How can a nanobody grip a surface that mixes aromatic rings and prolines with charged side chains and exposed backbone? The site in question belongs to a bacterial deazaflavin-dependent oxidoreductase of the nitroreductase family.

Target sequence: MQERTVPQEPPYLYLTTTGRRSGRPHQIEIWFTTHEGRCFVISERAESADWVRNLRREPRVTISVGSRDAAPIAARARVLAAGRERALWDAVRARSVEKYGWGDGLVVEIEPSAER

Starting nanobody: QVQLVESGGGLVQAGGTLKLSCAASGSISSFLEIAWYRQAPGKQRELVASIFLSGSTRYADSVKGRFTISKDNAENTLYLRMNSLKPEDTAVYYCKAPPSPVIFEDYYWGQGTQVTVSS

Folding the sequences together gives this model.
Amino acid sequence: MQERTVPQEPPYLYLTTTGRRSGRPHQIEIWFTTHEGRCFVISERAESADWVRNLRREPRVTISVGSRDAAPIAARARVLAAGRERALWDAVRARSVEKYGWGDGLVVEIEPSAER
Amino acid sequence: QVQLVESGGGLVQAGGTLKLSCAASGSISSFLEIAWYRQAPGKQRELVASIFLSGSTRYADSVKGRFTISKDNAENTLYLRMNSLKPEDTAVYYCKAPPSPVIFEDYYWGQGTQVTVSS
């Protein structure tokens, strides 16, 4: 039965940022959406969230999709510019509303790093 | 601060059914997410099922098709109907909710209810 359906996208991404003062890894459990192979997360607290401040200082992050035990993936994070990237900004927020019922916050793109 | 109290656990034979309840001390109608987690001895707490403000639900692969999450906003209660129970479903089951309707970075947990499935 389940083998004939498209698997549901899991509800959580586990995002590890580098603490901007401590230098230590800090992992959070956070809602996410995907678009063309990239993950997007939204900050309710916008620029005041510690994880946003961390990734602005050190944009190299790791992610584990769906489970803390999933193989970590190296990635690079960036905060979207709503003015210059309006179409992407709006699309990501709309996907989050569809998935969770909420999408009102600062959009952060997390792109897996290219590896050979 | 919302308090969460789980109930409905117990001992059941494999193949059986249980319905768990999580009573909240306040309104849950605007919570962005409310969920069931479980923890077996010596294992990490794992997600079982979530229900979001959108009405969407998500299930762990191990319970998909057997468990159903639902909520009753008028009674401020979250439910988990568990069918076709297996011994590997044995665990303490917890409900989890945010401390306020719009802040999901902090979570409240209930005290848990034990489910034991015998073969």

All structures here are modelled, and every binding outcome is predicted from them rather than measured. Numbering runs sequentially along each chain, and residues belong to the binder unless marked as the target's.

## Design 1

Problem: What follows from replacing Ser54 with Asn, Val102 with Gly and Phe104 with Leu?

Solution: The combination is predicted to impair binding and is dropped. Originally, Ser54 hydrogen-bonds to the backbone of target Lys99 and Tyr100, and Phe104 rests on target Trp102. The variant cannot be placed reliably, so contacts offer no explanation.

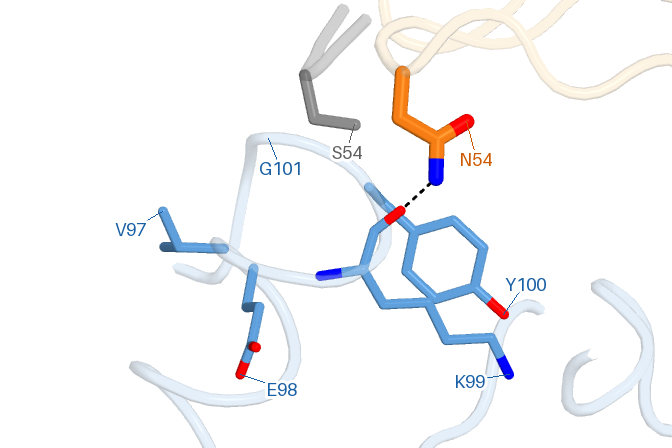
Ser54 to Asn near target Lys99 and Tyr100, with the old side chain gray, the new orange and target residues blue. Each close-up shows one of several predicted models, with close polar atoms joined by dashes; only those that persist from model to model count as bonds in the text.

## Design 2

Problem: How do Ser54 to Asn, Arg58 to Tyr and Pro101 to Tyr fare?

Solution: They are expected to enhance affinity and are kept. Tyr58 gives up arginine's hydrogen bond to target Glu9 but adds target Pro10 to its packing, plausibly because aromatic rings suit prolines. Tyr101 reaches target Glu44, while Asn54 trades serine's bonds for contact with target Gly101. No single replacement can be credited.

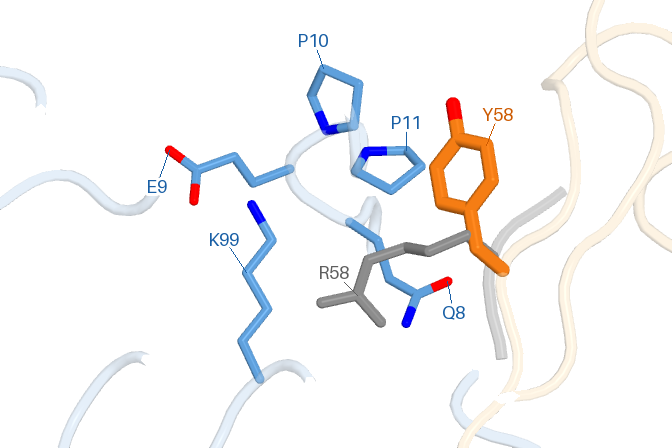
Arg58 to Tyr beside target Gln8, Pro10 and Pro11.

## Design 3

Problem: What does Ser56 to Asn do alone?

Solution: It is predicted to improve binding and carries forward. Serine only grazes target Lys99, whereas the longer amide hydrogen-bonds to the backbone of target Glu98 and Lys99, a likely source of the gain.

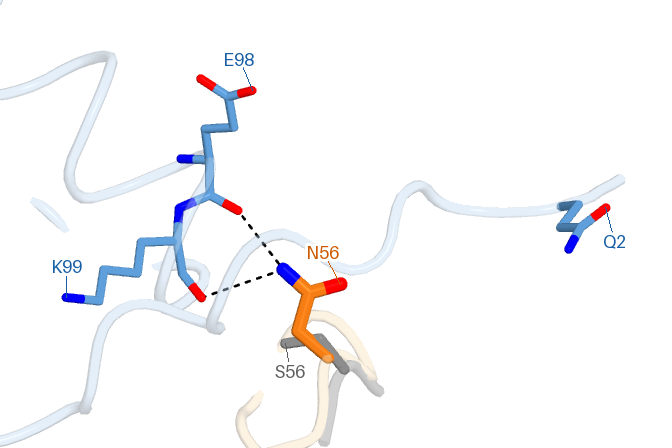
Ser56 to Asn beside target Glu98 and Lys99.

## Design 4

Problem: What comes of Leu53 to Ile, Ile103 to Leu and Phe104 to Leu?

Solution: Predicted binding improves, making this the best design so far. Ile103 made little contact, but Leu103 nestles against target Ile30, Trp51 and Trp102, and its backbone bonds to target Glu44. Ile53 settles on target Gly101. These gains may outweigh losing Phe104's contact with target Trp31.

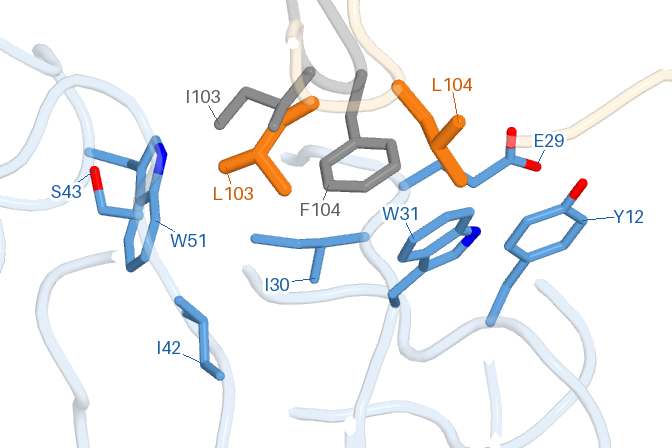
Ile103 to Leu and Phe104 to Leu near target Ile30, Trp31 and Trp51.

## Design 5

Problem: Does Pro98 to Asn matter?

Solution: Expected affinity is about the same, so proline stays. Neither residue holds a lasting target contact, although Leu103 now touches target Arg45.

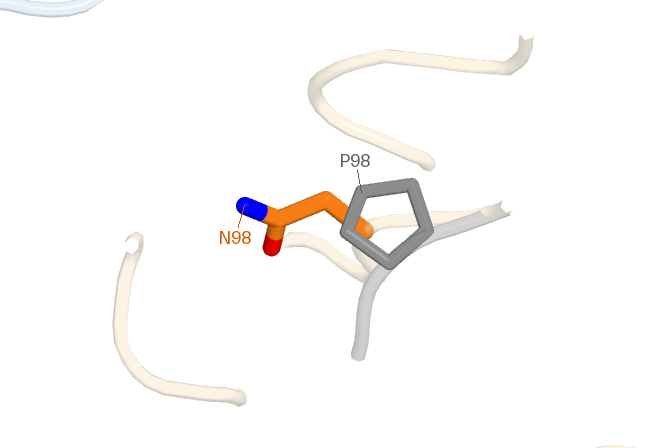
Pro98 to Asn, with no target residue near enough to draw.

## Design 6

Problem: What happens with Asn54 to Thr, Asn56 to Gly and Tyr58 to Gly?

Solution: They are expected to reduce affinity sharply and are discarded. Thr54 still bonds to target backbone, but Gly56 loses the bonds to target Glu98 and Lys99, and Gly58 gives up nearly all packing from target Gln8 through Pro11. The glycines may also loosen CDR2.

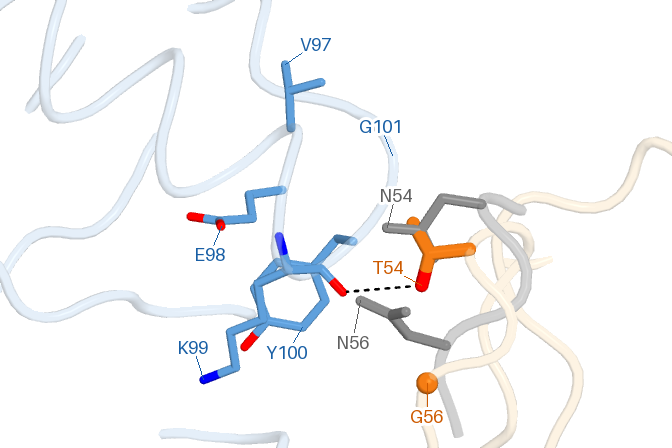
Asn54 to Thr and Asn56 to Gly along target Val97 through Gly101.

## Design 7

Problem: How do Phe52 to Ala, Tyr101 to Val and Glu105 to Ser compare?

Solution: This set is predicted to impair binding greatly and is dropped. Phe52 spans target Pro11, Trp31 and Tyr100, while alanine reaches only the last. Val101's new contact with target Trp102 apparently cannot compensate, and Ser105 merely brushes target Arg45.

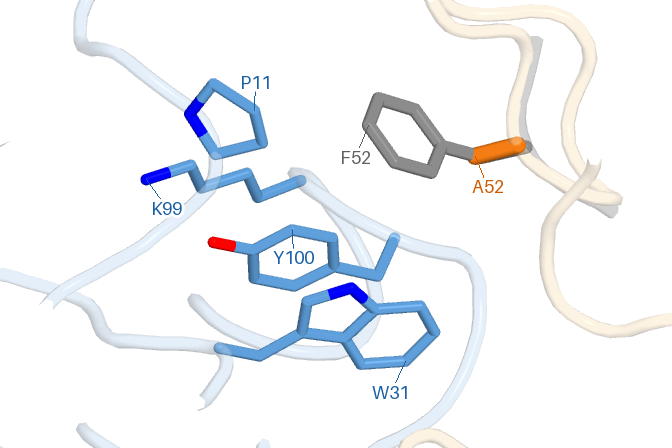
Phe52 to Ala among target Pro11, Trp31 and Tyr100.

## Design 8

Problem: What is the effect of Leu103 to Asn?

Solution: Predicted binding hardly changes, and leucine stays. Asparagine loses the packing against target Ile30, Trp51 and Trp102, so the contacts do not explain this result, which cautions against crediting Leu103 for Design 4.

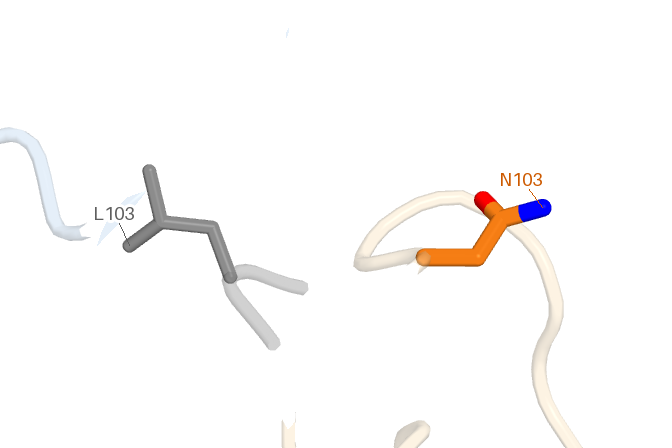
Leu103 to Asn, with the old binder overlaid on the new pose and no target residue near enough to draw.

## Design 9

Problem: What does Tyr58 to Val do?

Solution: It is expected to reduce affinity, so tyrosine remains. The ring lies along target Gln8 through Pro11, whereas valine reaches only that last proline, which Leu47 and Phe52 also release. A broad surface seems to matter here.

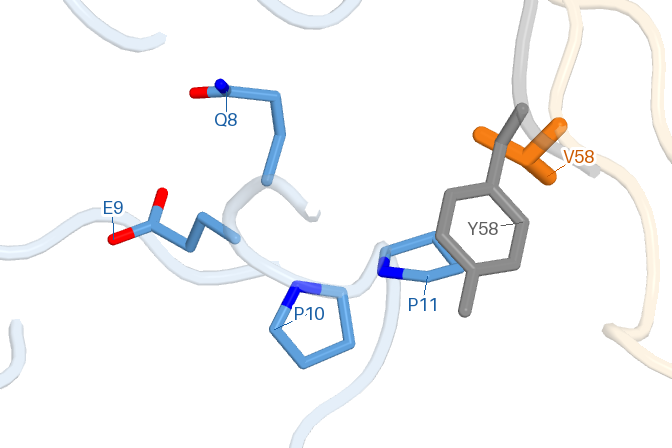
Tyr58 to Val along target Gln8 through Pro11.

## Design 10

Problem: What results from Phe52 to Val, Thr57 to Ala and Tyr58 to Phe?

Solution: Modelled affinity holds roughly level, and none is adopted. In a shifted pose, Val52 retains target Trp31 and Tyr100, Ala57 keeps the backbone bond to target Gln8, and Phe58 still covers target Gln8 and Pro11. Preserved chemistry may explain the tolerance.

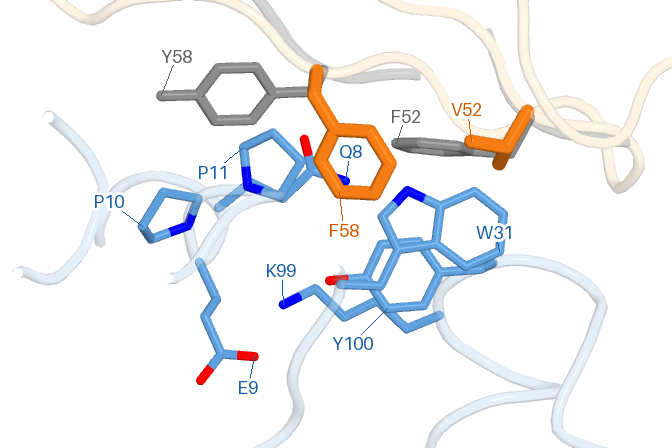
Tyr58 to Phe and Phe52 to Val near target Pro11, Trp31 and Tyr100.

## Design 11

Problem: How do Leu32 to Pro, Pro98 to Asn and Ser100 to Asn fare?

Solution: Together they are predicted to improve binding and are kept. Pro32 retains target Trp31 but releases target Trp102, and the asparagines make little contact. Tyr101 now lies against both tryptophans, suggesting an indirect gain through a reshaped CDR3.

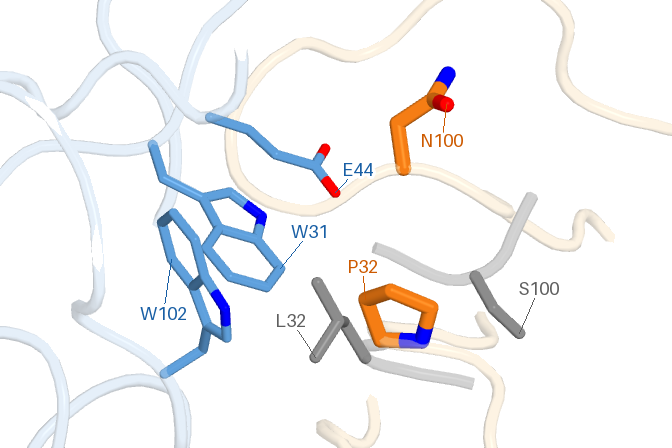
Leu32 to Pro and Ser100 to Asn near target Trp31, Glu44 and Trp102.

## Design 12

Problem: What does Val102 to Gly do alone?

Solution: It is expected to enhance affinity and carries forward. Valine's packing against target Ile30, Trp31, Ile42 and Trp102 disappears, while the backbone bond to target Trp31 survives. Lost contacts do not explain a gain, but glycine may relieve strain. Design 1 included the same replacement, so context probably matters.

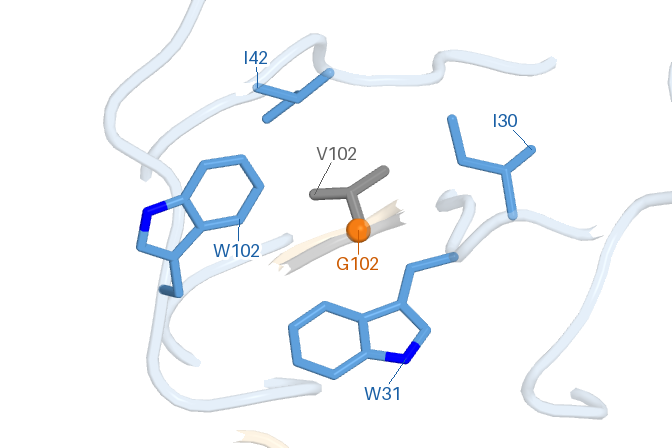
Val102 to Gly among target Ile30, Trp31, Ile42 and Trp102.

## Design 13

Problem: What follows from Asn56 to His, Tyr58 to Ala and Leu104 to Pro?

Solution: Predicted affinity falls steeply, and the set is dropped. Leu104 pairs its backbone with that of target Glu29, a bond lost with proline, which has no amide hydrogen. Ala58 retains only target Pro11, and His56 bonds only to target Glu98. Each loss could contribute.

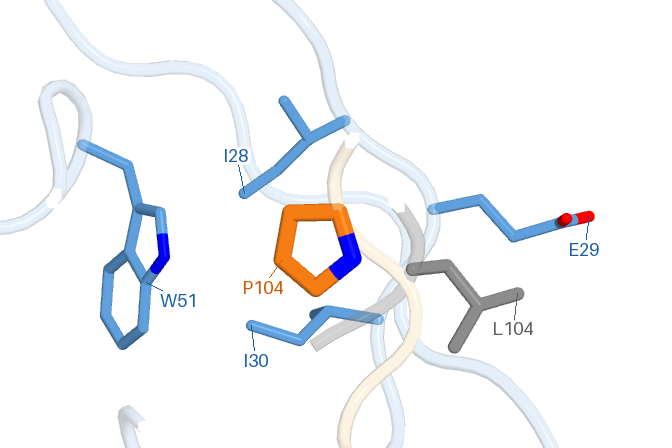
Leu104 to Pro near target Ile28, Glu29 and Trp51, with the old binder overlaid on the new pose.

## Design 14

Problem: What happens on reverting Asn56 to Ser?

Solution: Binding is predicted to stay similar, and asparagine remains. The bond to target Lys99 goes, but serine now reaches the backbone of target Glu98, perhaps explaining the contrast with Design 3.

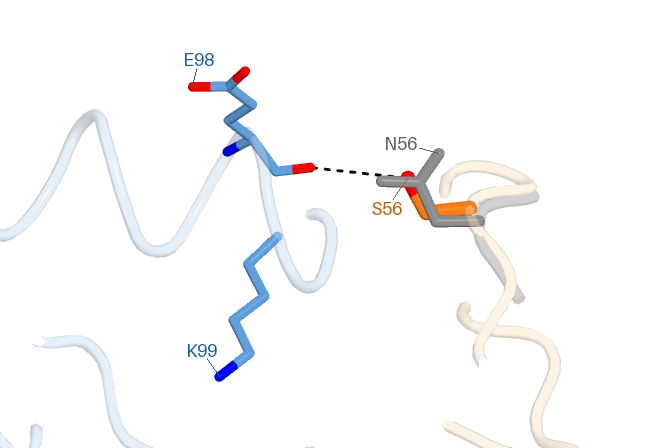
Asn56 to Ser beside target Glu98 and Lys99.

## Design 15

Problem: What comes of Tyr101 to Pro, Leu103 to Val and Asp106 to Asn?

Solution: Expected affinity barely moves, so the best design so far stands. Pro101 preserves tyrosine's packing partners but loses a backbone bond to target Glu44. Val103 adds target Ile30 and Trp51, possibly compensating, while position 106 remains unengaged.

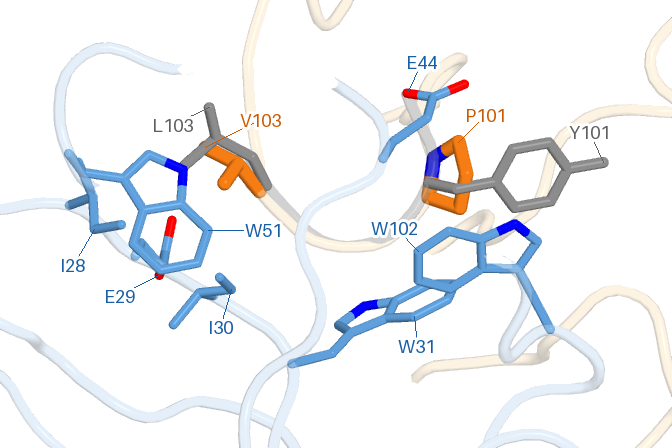
Tyr101 to Pro and Leu103 to Val near target Ile30, Trp31, Glu44 and Trp51.

## Design 16

Problem: How do Glu33 to Met, Ile53 to Met and Tyr58 to Ile fare?

Solution: They are predicted to impair binding and are discarded. Met33 loses glutamate's hydrogen bonds to target Tyr12 and Trp31, Met53 leaves target Gly101, and Ile58 misses target Gln8 and Pro10. Lys96's salt bridge to target Glu29 also breaks, so the cause may be shared.

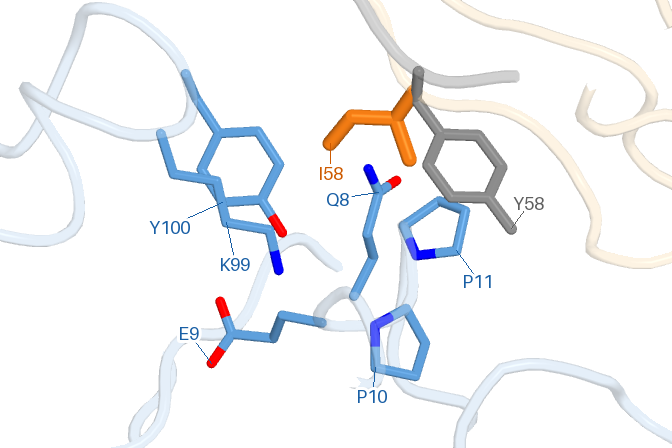
Tyr58 to Ile near target Gln8, Pro10, Pro11 and Lys99.

## What this target wants

Design 12 is the best overall, with far better predicted binding than the start.

Final sequence: QVQLVESGGGLVQAGGTLKLSCAASGSISSFPEIAWYRQAPGKQRELVASIFINGNTYYADSVKGRFTISKDNAENTLYLRMNSLKPEDTAVYYCKANPNYGLLEDYYWGQGTQVTVSS

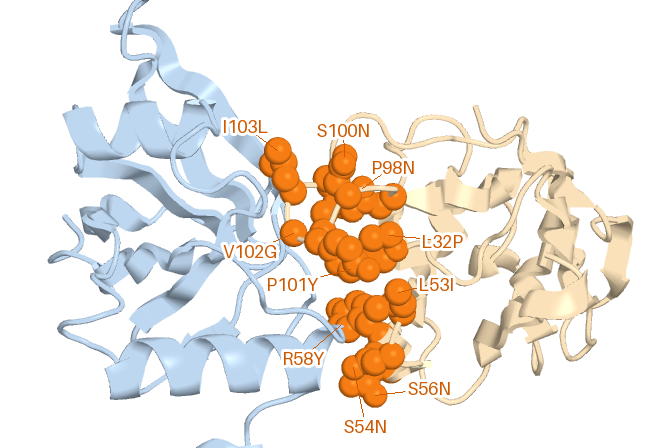
The final complex, with the target pale blue, the binder pale orange and side chains that differ from the start as orange spheres.

The predictions favor an aromatic ring at binder position 58 against target Pro10 and Pro11, and a hydrophobic side chain larger than alanine at 52 against target Trp31 and Tyr100. Small polar residues at 54 and 56 suit the backbone around target Glu98. Glu33 bonds to target Tyr12 and Trp31, while Lys96 and Glu105 pair with target Glu29 and Arg45, though none of these is tested alone.

In CDR3, the predictions favor glycine at 102 and a backbone able to pair with target Glu29 and Trp31, while position 103 is tolerant. They disfavor small or aliphatic residues at 58 and, on the weaker evidence of combined replacements, glycine at 56, methionine at 33 and proline at 104.